The starting design is a nanobody that sits on a mostly helical face of its target, a GYD domain-containing protein from Pseudomonadota.

Target sequence: MLVTINISKGWKTWSEMAKGLEPQMNEQGAKMIWAGTNPDETAVYALIEAKDPSFVKSFGERADIIEIREAAGADVASTTVLTQIDEYYMG

Starting design: QWQLVESGGGLVQAGGSLRLSCTASGFTIENIIMGWYRQTAGNEREWVAFIYVGDSADYADSVKGRFTISRDNAKNTVYLQMNSLKPEDTAVYYCAANRPTRPGFSWGQGTPVTVSS

A model of the two together, with the target as the first chain:
Amino acid sequence: MLVTINISKGWKTWSEMAKGLEPQMNEQGAKMIWAGTNPDETAVYALIEAKDPSFVKSFGERADIIEIREAAGADVASTTVLTQIDEYYMG
Amino acid sequence: QWQLVESGGGLVQAGGSLRLSCTASGFTIENIIMGWYRQTAGNEREWVAFIYVGDSADYADSVKGRFTISRDNAKNTVYLQMNSLKPEDTAVYYCAANRPTRPGFSWGQGTPVTVSS
């Protein structure tokens, strides 16, 4: 799935937060393949592979995860699945 | 089996400083989000600070500029340096770990801090 999220504290803070959540995501069969930000660092775009896509939504809405994400500047309400991605190429 | 043990709390006069420590055992803190919360009697735990992988940190507005969270991965320990303490900072301070094993934070036993006016 291709996801976008608005952020207010820049890429470094967001990416360090996201790395801290990776073990929990990986344990539940979800993996962030890549993530990046726009030049102004106001949004994140991420490719997430998940065995169960509904888990990604429920994980992101868990009360402890919301608290962590919002502290790091993620606008949790802006989280949007742009499209499902089944095939991708890594250069 | 895991454990978080806080230390460094105590009685201090307003304007003073304390450094809290939280040592983890049974898991490593290097790749997880660590934090501090505090709680006064009859109230819910209040977020104080988080430290992320790579050591960026965020703070509650009420402590920003006065408190600093840090970690020493070699000692498996997280710190909270509390400067310019106010009576409103009086609380039990809890170390929190965002571990992958269950929803919610893993908590220490708490270390009490009293700031006298």

All structures and binding effects here are computed, not measured. Numbering runs sequentially along each chain.

The binder's CDR1 residue Ile33 rests on a nonpolar target patch around Met17 and Ile68. CDR2 lies along target Thr13, Glu16 and Lys19, while CDR3 reaches target Pro23, Gln24 and Asp64. From the binder's framework, Tyr37 hydrogen-bonds to target Glu67 and Trp47 touches target Ala71.

## Design 1

Q: Binder Ile33 touches target Met17, Gly20, Leu21 and Ile68, and binder Pro100 meets target Pro23 and Gln24. What does I33F/P100T do?

A: Predicted affinity decreases sharply, and no reliable pose emerges. Phenylalanine may crowd the nonpolar patch, though either substitution could be responsible.

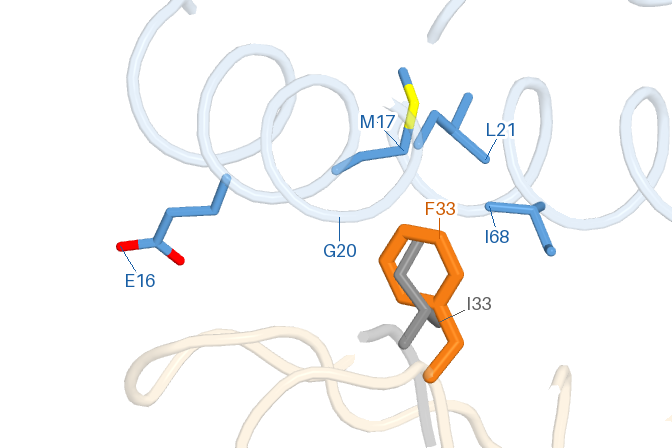
I33F near target Met17, Gly20, Leu21 and Ile68, with the old side chain gray, the new one orange and target residues blue. The close-ups each come from a single predicted structure, whose polar contacts are dashed; a bond that most other predictions lack is treated as absent in the text.

## Design 2

Q: Binder Ile29 has no steady contact, Asp58 forms a salt bridge with target Lys9, and binder Asn98 hydrogen-bonds to target Gln24 and Asp64. How does I29V/D58S/N98D fare?

A: It ranks far lower and cannot be placed with confidence. Repulsion between the new Asp98 and target Asp64 is one possible cause.

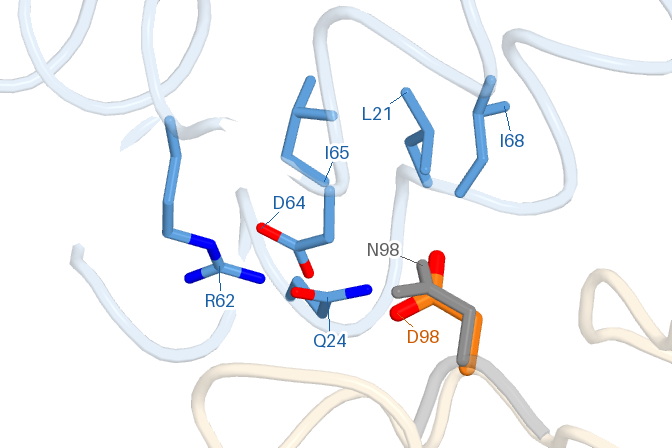
N98D overlaid on the earlier pose, near target Gln24, Asp64 and Ile68.

## Design 3

Q: Binder Phe50 lies against target Glu67, Ile68 and Ala71, and binder Tyr52 against target Thr13, Glu16, Met17 and Ala72. What follows from F50Y/Y52S?

A: The pair is predicted to be strongly deleterious, leaving the pose uncertain. Serine probably cannot fill the space the Tyr52 ring occupies.

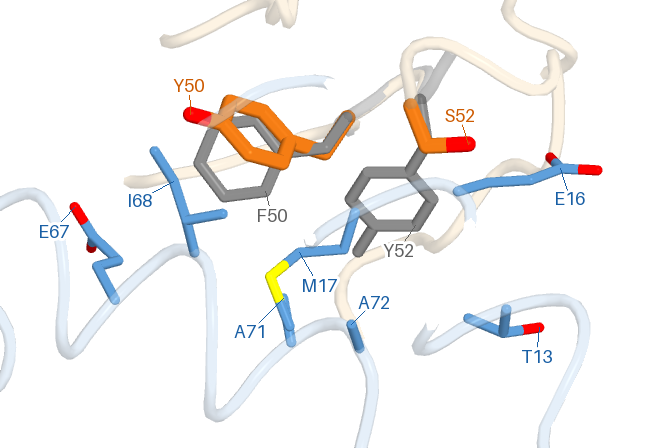
F50Y/Y52S overlaid on the earlier pose, near target Met17, Glu67 and Ala72.

## Design 4

Q: Binder Asp58 touches target Ala71 as well as pairing with target Lys9. What does D58S do alone?

A: Predicted affinity increases, and this becomes the working design. Ser58 gives up the salt bridge but hydrogen-bonds to the backbone of target Ala71, while binder Tyr52 gains a bond to the backbone of target Ile68. A small polar group seems to fit this edge better.

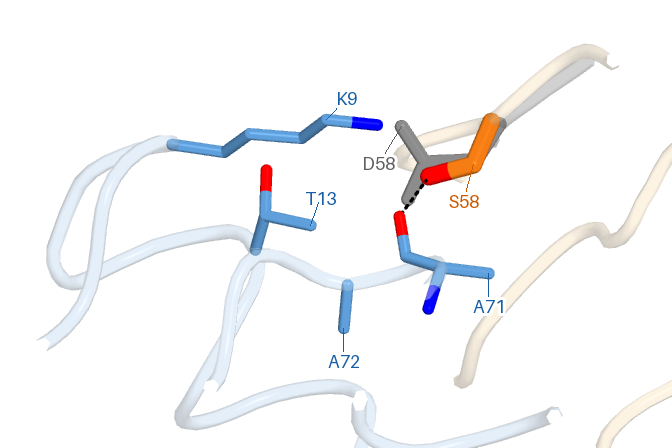
D58S beside target Lys9 and Ala71.

## Design 5

Q: Binder Ser56 touches target Thr13 and hydrogen-bonds to target Glu16, while binder Pro100 rests on target Pro23. How does S56H/P100F compare?

A: It is far inferior by the score. His56 keeps serine's contacts and adds target Lys12, and Phe100 adds target Gln24, though binder Tyr52 loses its bond to target Ile68. These contacts do not explain so large a drop.

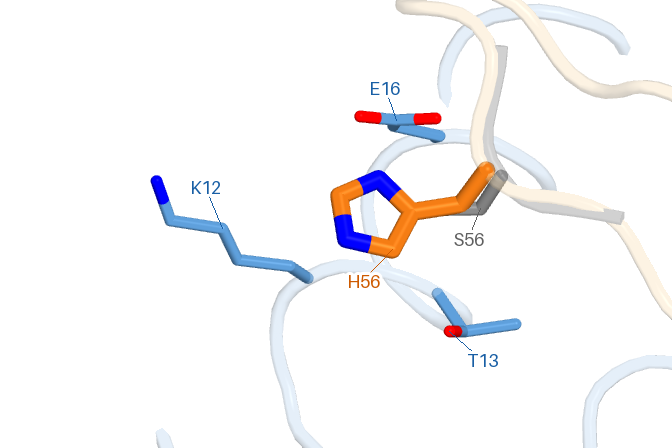
S56H beside target Lys12, Thr13 and Glu16.

## Design 6

Q: Binder Val53 leans on target Lys19, and binder Gly54 grazes target Glu16. What is the effect of V53R/G54N?

A: Predicted affinity decreases greatly, with no dependable pose. Arginine may repel target Lys19, or the turn may need glycine's flexibility.

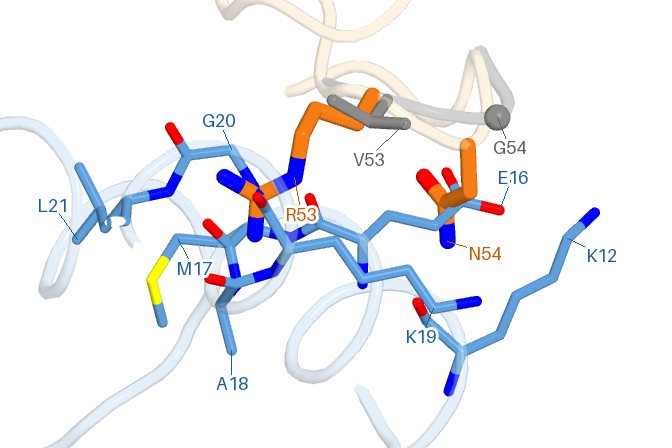
V53R/G54N overlaid on the earlier pose, near target Glu16 and Lys19.

## Design 7

Q: Binder Thr101 makes no lasting target contact. Does T101G matter?

A: It is predicted to be neutral and is not kept. The Gly101 backbone hydrogen-bonds to target Glu27, a gain perhaps offset by a floppier loop.

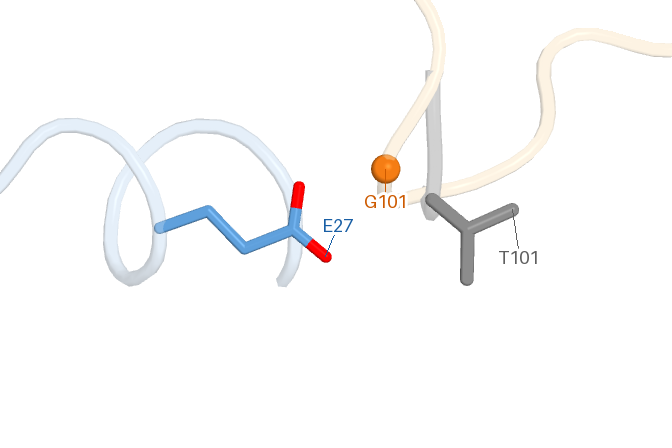
T101G beside target Glu27.

## Design 8

Q: In the binder, Ile33 covers the nonpolar patch, Tyr52 bonds to the target backbone at Ile68 and Ala72, and the Asp55 backbone bonds to target Glu16. Where does I33T/Y52W/D55N rank?

A: It ranks lower. Thr33 only brushes target Gly20, Trp52 packs broadly without tyrosine's hydrogen bonds, and Asn55 keeps the backbone bond. Uncovering the patch is a plausible cost, though not an isolated one.

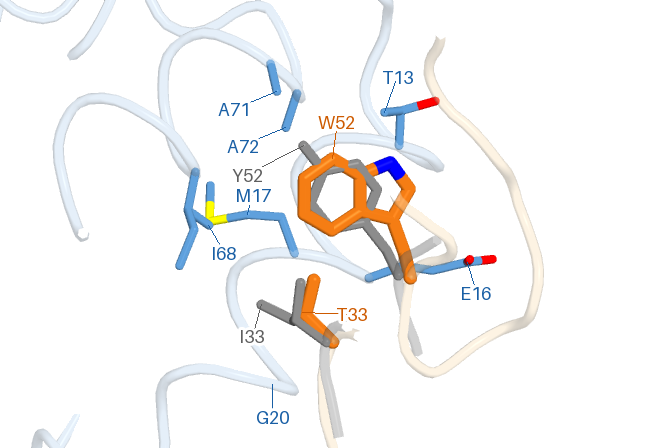
I33T/Y52W near target Met17, Gly20, Ile68 and Ala72.

## Design 9

Q: Binder Ser56 bonds to target Glu16. In CDR3, Arg102 skims target Gln24, and Pro103 skims target Arg62 and Asp64. What does S56H/R102A/P103W do?

A: The combination is predicted to be deleterious. His56 again adds target Lys12, Ala102 grazes target Arg62, and Trp103 lies against it, while binder Phe50 loses target Glu67. Both His56 designs rank lower, which casts suspicion on histidine without isolating it.

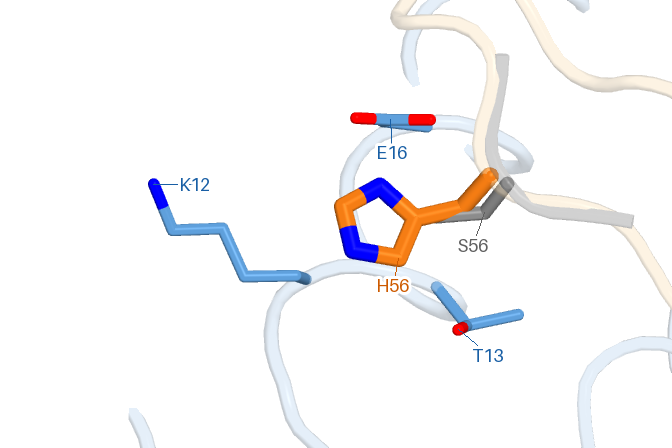
S56H with target Lys12, Thr13 and Glu16.

## Design 10

Q: Binder Ser58 touches target Ala71 and bonds to its backbone. What happens with S58Y?

A: Predicted affinity decreases steeply. Tyr58 instead reaches target Lys9 and Thr13, hydrogen-bonding to the latter, while binder Ile33, Tyr52 and Asp55 lose contacts. The large ring probably pushes the surrounding interface out of place.

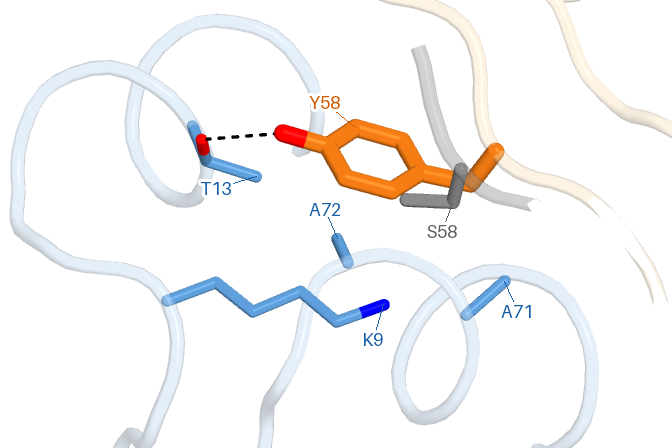
S58Y near target Lys9, Thr13 and Ala71.

## Design 11

Q: Binder Tyr52 hydrogen-bonds to the backbone of target Ile68 and Ala72. How does Y52F, which removes its hydroxyl, fare?

A: It ranks about the same, so the working design stands. Phe52 still packs against target Thr13, Glu16, Met17 and Ala72, and binder Val53 and Ser58 gain hydrogen bonds. The ring appears to matter more than the hydroxyl.

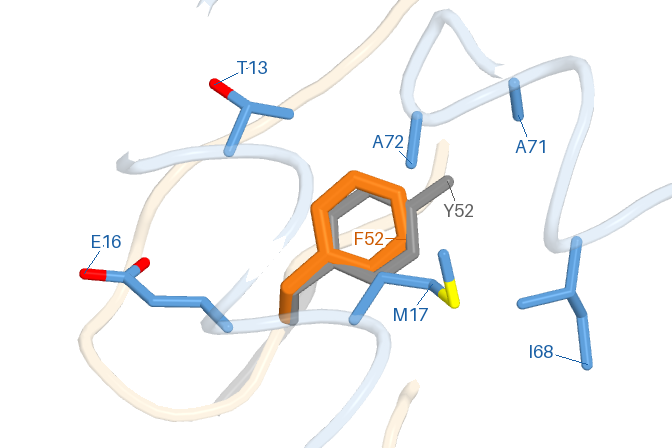
Y52F among target Thr13, Met17, Ile68 and Ala72.

## Design 12

Q: Binder Tyr52 sits against target Met17 and Ala72, and binder Phe105 against target Asp64 and Ile68. What does Y52R/F105W bring?

A: The design is far inferior by the score, and its pose is unresolved. A flexible, charged arginine is probably a poor replacement for the ring at 52.

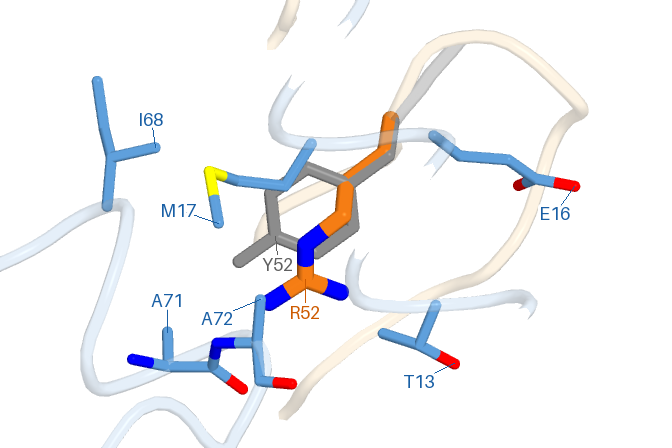
Y52R overlaid on the earlier pose, near target Glu16, Met17 and Ala72.

## Design 13

Q: Next to binder Tyr52, which spans target Met17 and Ala72, Val53 touches target Lys19. How does Y52F/V53P compare?

A: It ranks higher, and both substitutions join D58S in the working design. Phe52 retains the ring's packing, Pro53 touches target Lys19 and Gly20, and the binder's Gly54 backbone bonds to target Lys12. Since Y52F alone is neutral, proline likely supplies the gain, perhaps by stiffening CDR2 against the helix.

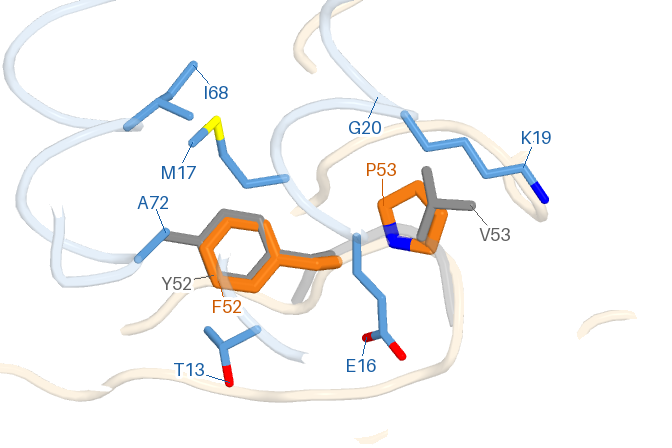
Y52F/V53P near target Met17, Lys19, Gly20 and Ala72.

## Design 14

Q: Binder Asn98 bonds to target Gln24 and touches target Ile68. Further along CDR3, Thr101 grazes target Glu27, and Phe105 meets target Asp64 and Ile68. What does N98L/T101G/F105W do?

A: The set is predicted to be beneficial and is carried forward. Leu98 and Trp105 both contact target Ile68, and Leu98 also touches target Gln24. The binder backbone now bonds to target Glu27 through Gly101 and to target Gln24 through Arg102 and Gly104, though some other backbone bonds disappear. Better nonpolar cover of Ile68 may help, but no single substitution can take the credit.

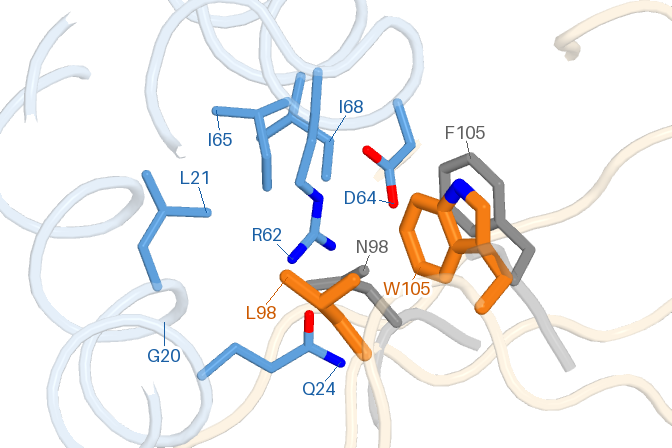
N98L/F105W near target Gln24, Asp64 and Ile68.

## Design 15

Q: In the binder, Ile32 skims target Gly20 and Pro23, Ile33 fills the nonpolar patch, and the Gly104 backbone bonds to target Gln24. Where does I32L/I33H/G104W land?

A: It ranks far lower. Leu32 has no steady contact, His33 bonds to the backbone of target Met17 but loses target Ile68, and Trp104 loses the Gln24 bond. A polar ring on the patch or added bulk in CDR3 could account for this.

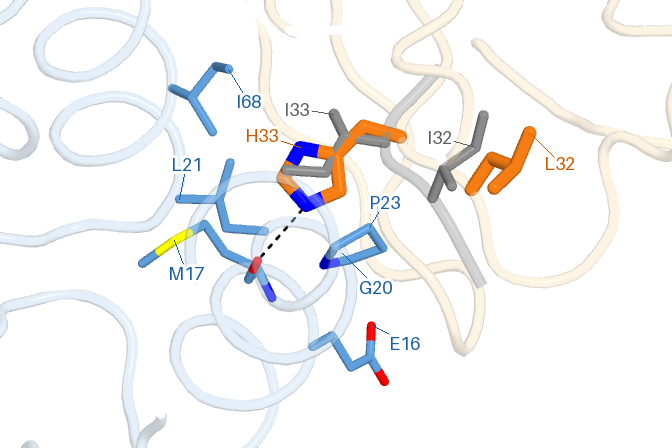
I32L/I33H near target Met17, Gly20, Pro23 and Ile68.

## Design 16

Q: Binder Leu98 touches target Gln24 and Ile68, while the backbones of binder Gly101 and Arg102 bond to target Glu27 and Gln24, respectively. What about L98R/G101M/R102E?

A: Predicted affinity is essentially unchanged, as is the working design. Arg98 still touches Ile68 and forms a salt bridge with target Asp64, possibly offset by repulsion from target Arg62. Met101 only brushes Glu27, and Glu102 keeps the backbone bond.

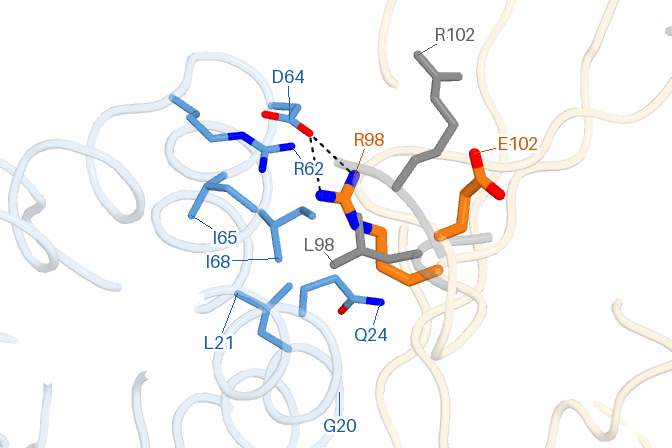
L98R/R102E near target Gln24, Arg62, Asp64 and Ile68.

## Design 17

Q: Binder Asn31 lightly touches target Lys19, Gly20 and Pro23, and the backbone of binder Arg99 bonds to target Gln24. How does N31G/R99K fare?

A: The pair is predicted to be neutral and is not adopted. The same contacts persist, suggesting that neither original side chain is essential.

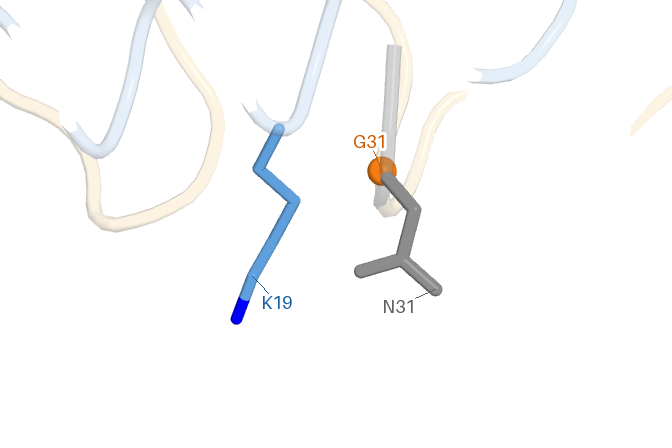
N31G beside target Lys19.

## Design 18

Q: Binder Phe50 rests on target Glu67, Ile68 and Ala71. What does F50Y do alone?

A: It is level by the score and is not kept. Tyr50 preserves the packing and hydrogen-bonds to Glu67, while binder Tyr37 stops packing there. This tolerance points to Y52S as the likely liability in design 3.

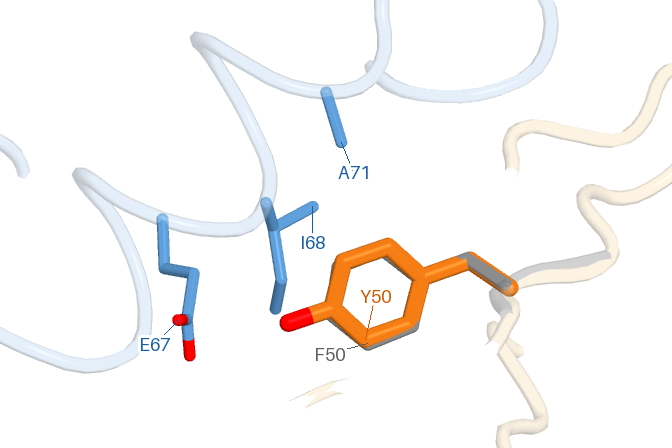
F50Y beside target Glu67, Ile68 and Ala71.

## What this target wants

The best design overall carries Y52F/V53P/D58S/N98L/T101G/F105W. It ranks far higher than the start, with a confidently predicted interface.

Final design: QWQLVESGGGLVQAGGSLRLSCTASGFTIENIIMGWYRQTAGNEREWVAFIFPGDSASYADSVKGRFTISRDNAKNTVYLQMNSLKPEDTAVYYCAALRPGRPGWSWGQGTPVTVSS

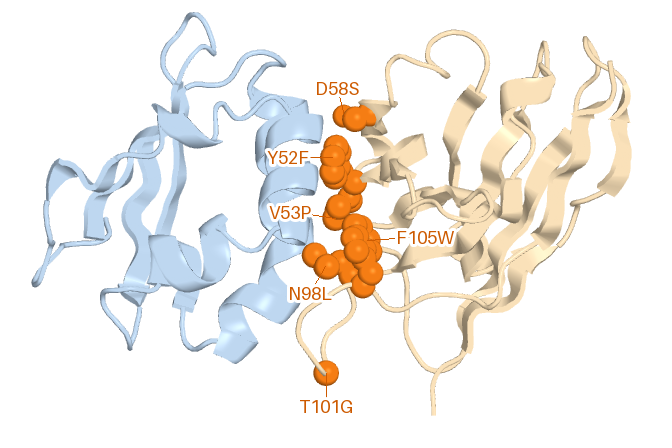
The final complex, with the target pale blue, the binder pale orange and side chains that differ from the start as orange spheres.

The predictions favor nonpolar cover over target Met17, Leu21, Ile68 and Ala72, supplied by isoleucine at binder position 33 and phenylalanine or tyrosine at 50 and 52. Around this core they favor proline at 53 and serine at 58, with Tyr37, Trp47 and Ser56 retained. In CDR3 they favor Leu98, Gly101 and Trp105 as a set, with side chains on target Ile68 and backbone bonds to target Gln24 and Glu27.

They disfavor a bulky ring at binder position 58. Less certainly, because these changes come in combinations, they disfavor polar or aromatic residues at 33, loss of the ring at 52, arginine at 53, histidine at 56, aspartate at 98 and tryptophan at 104. An extra hydrogen bond or salt bridge does not reliably raise predicted affinity, so preserving the packed core appears to come first.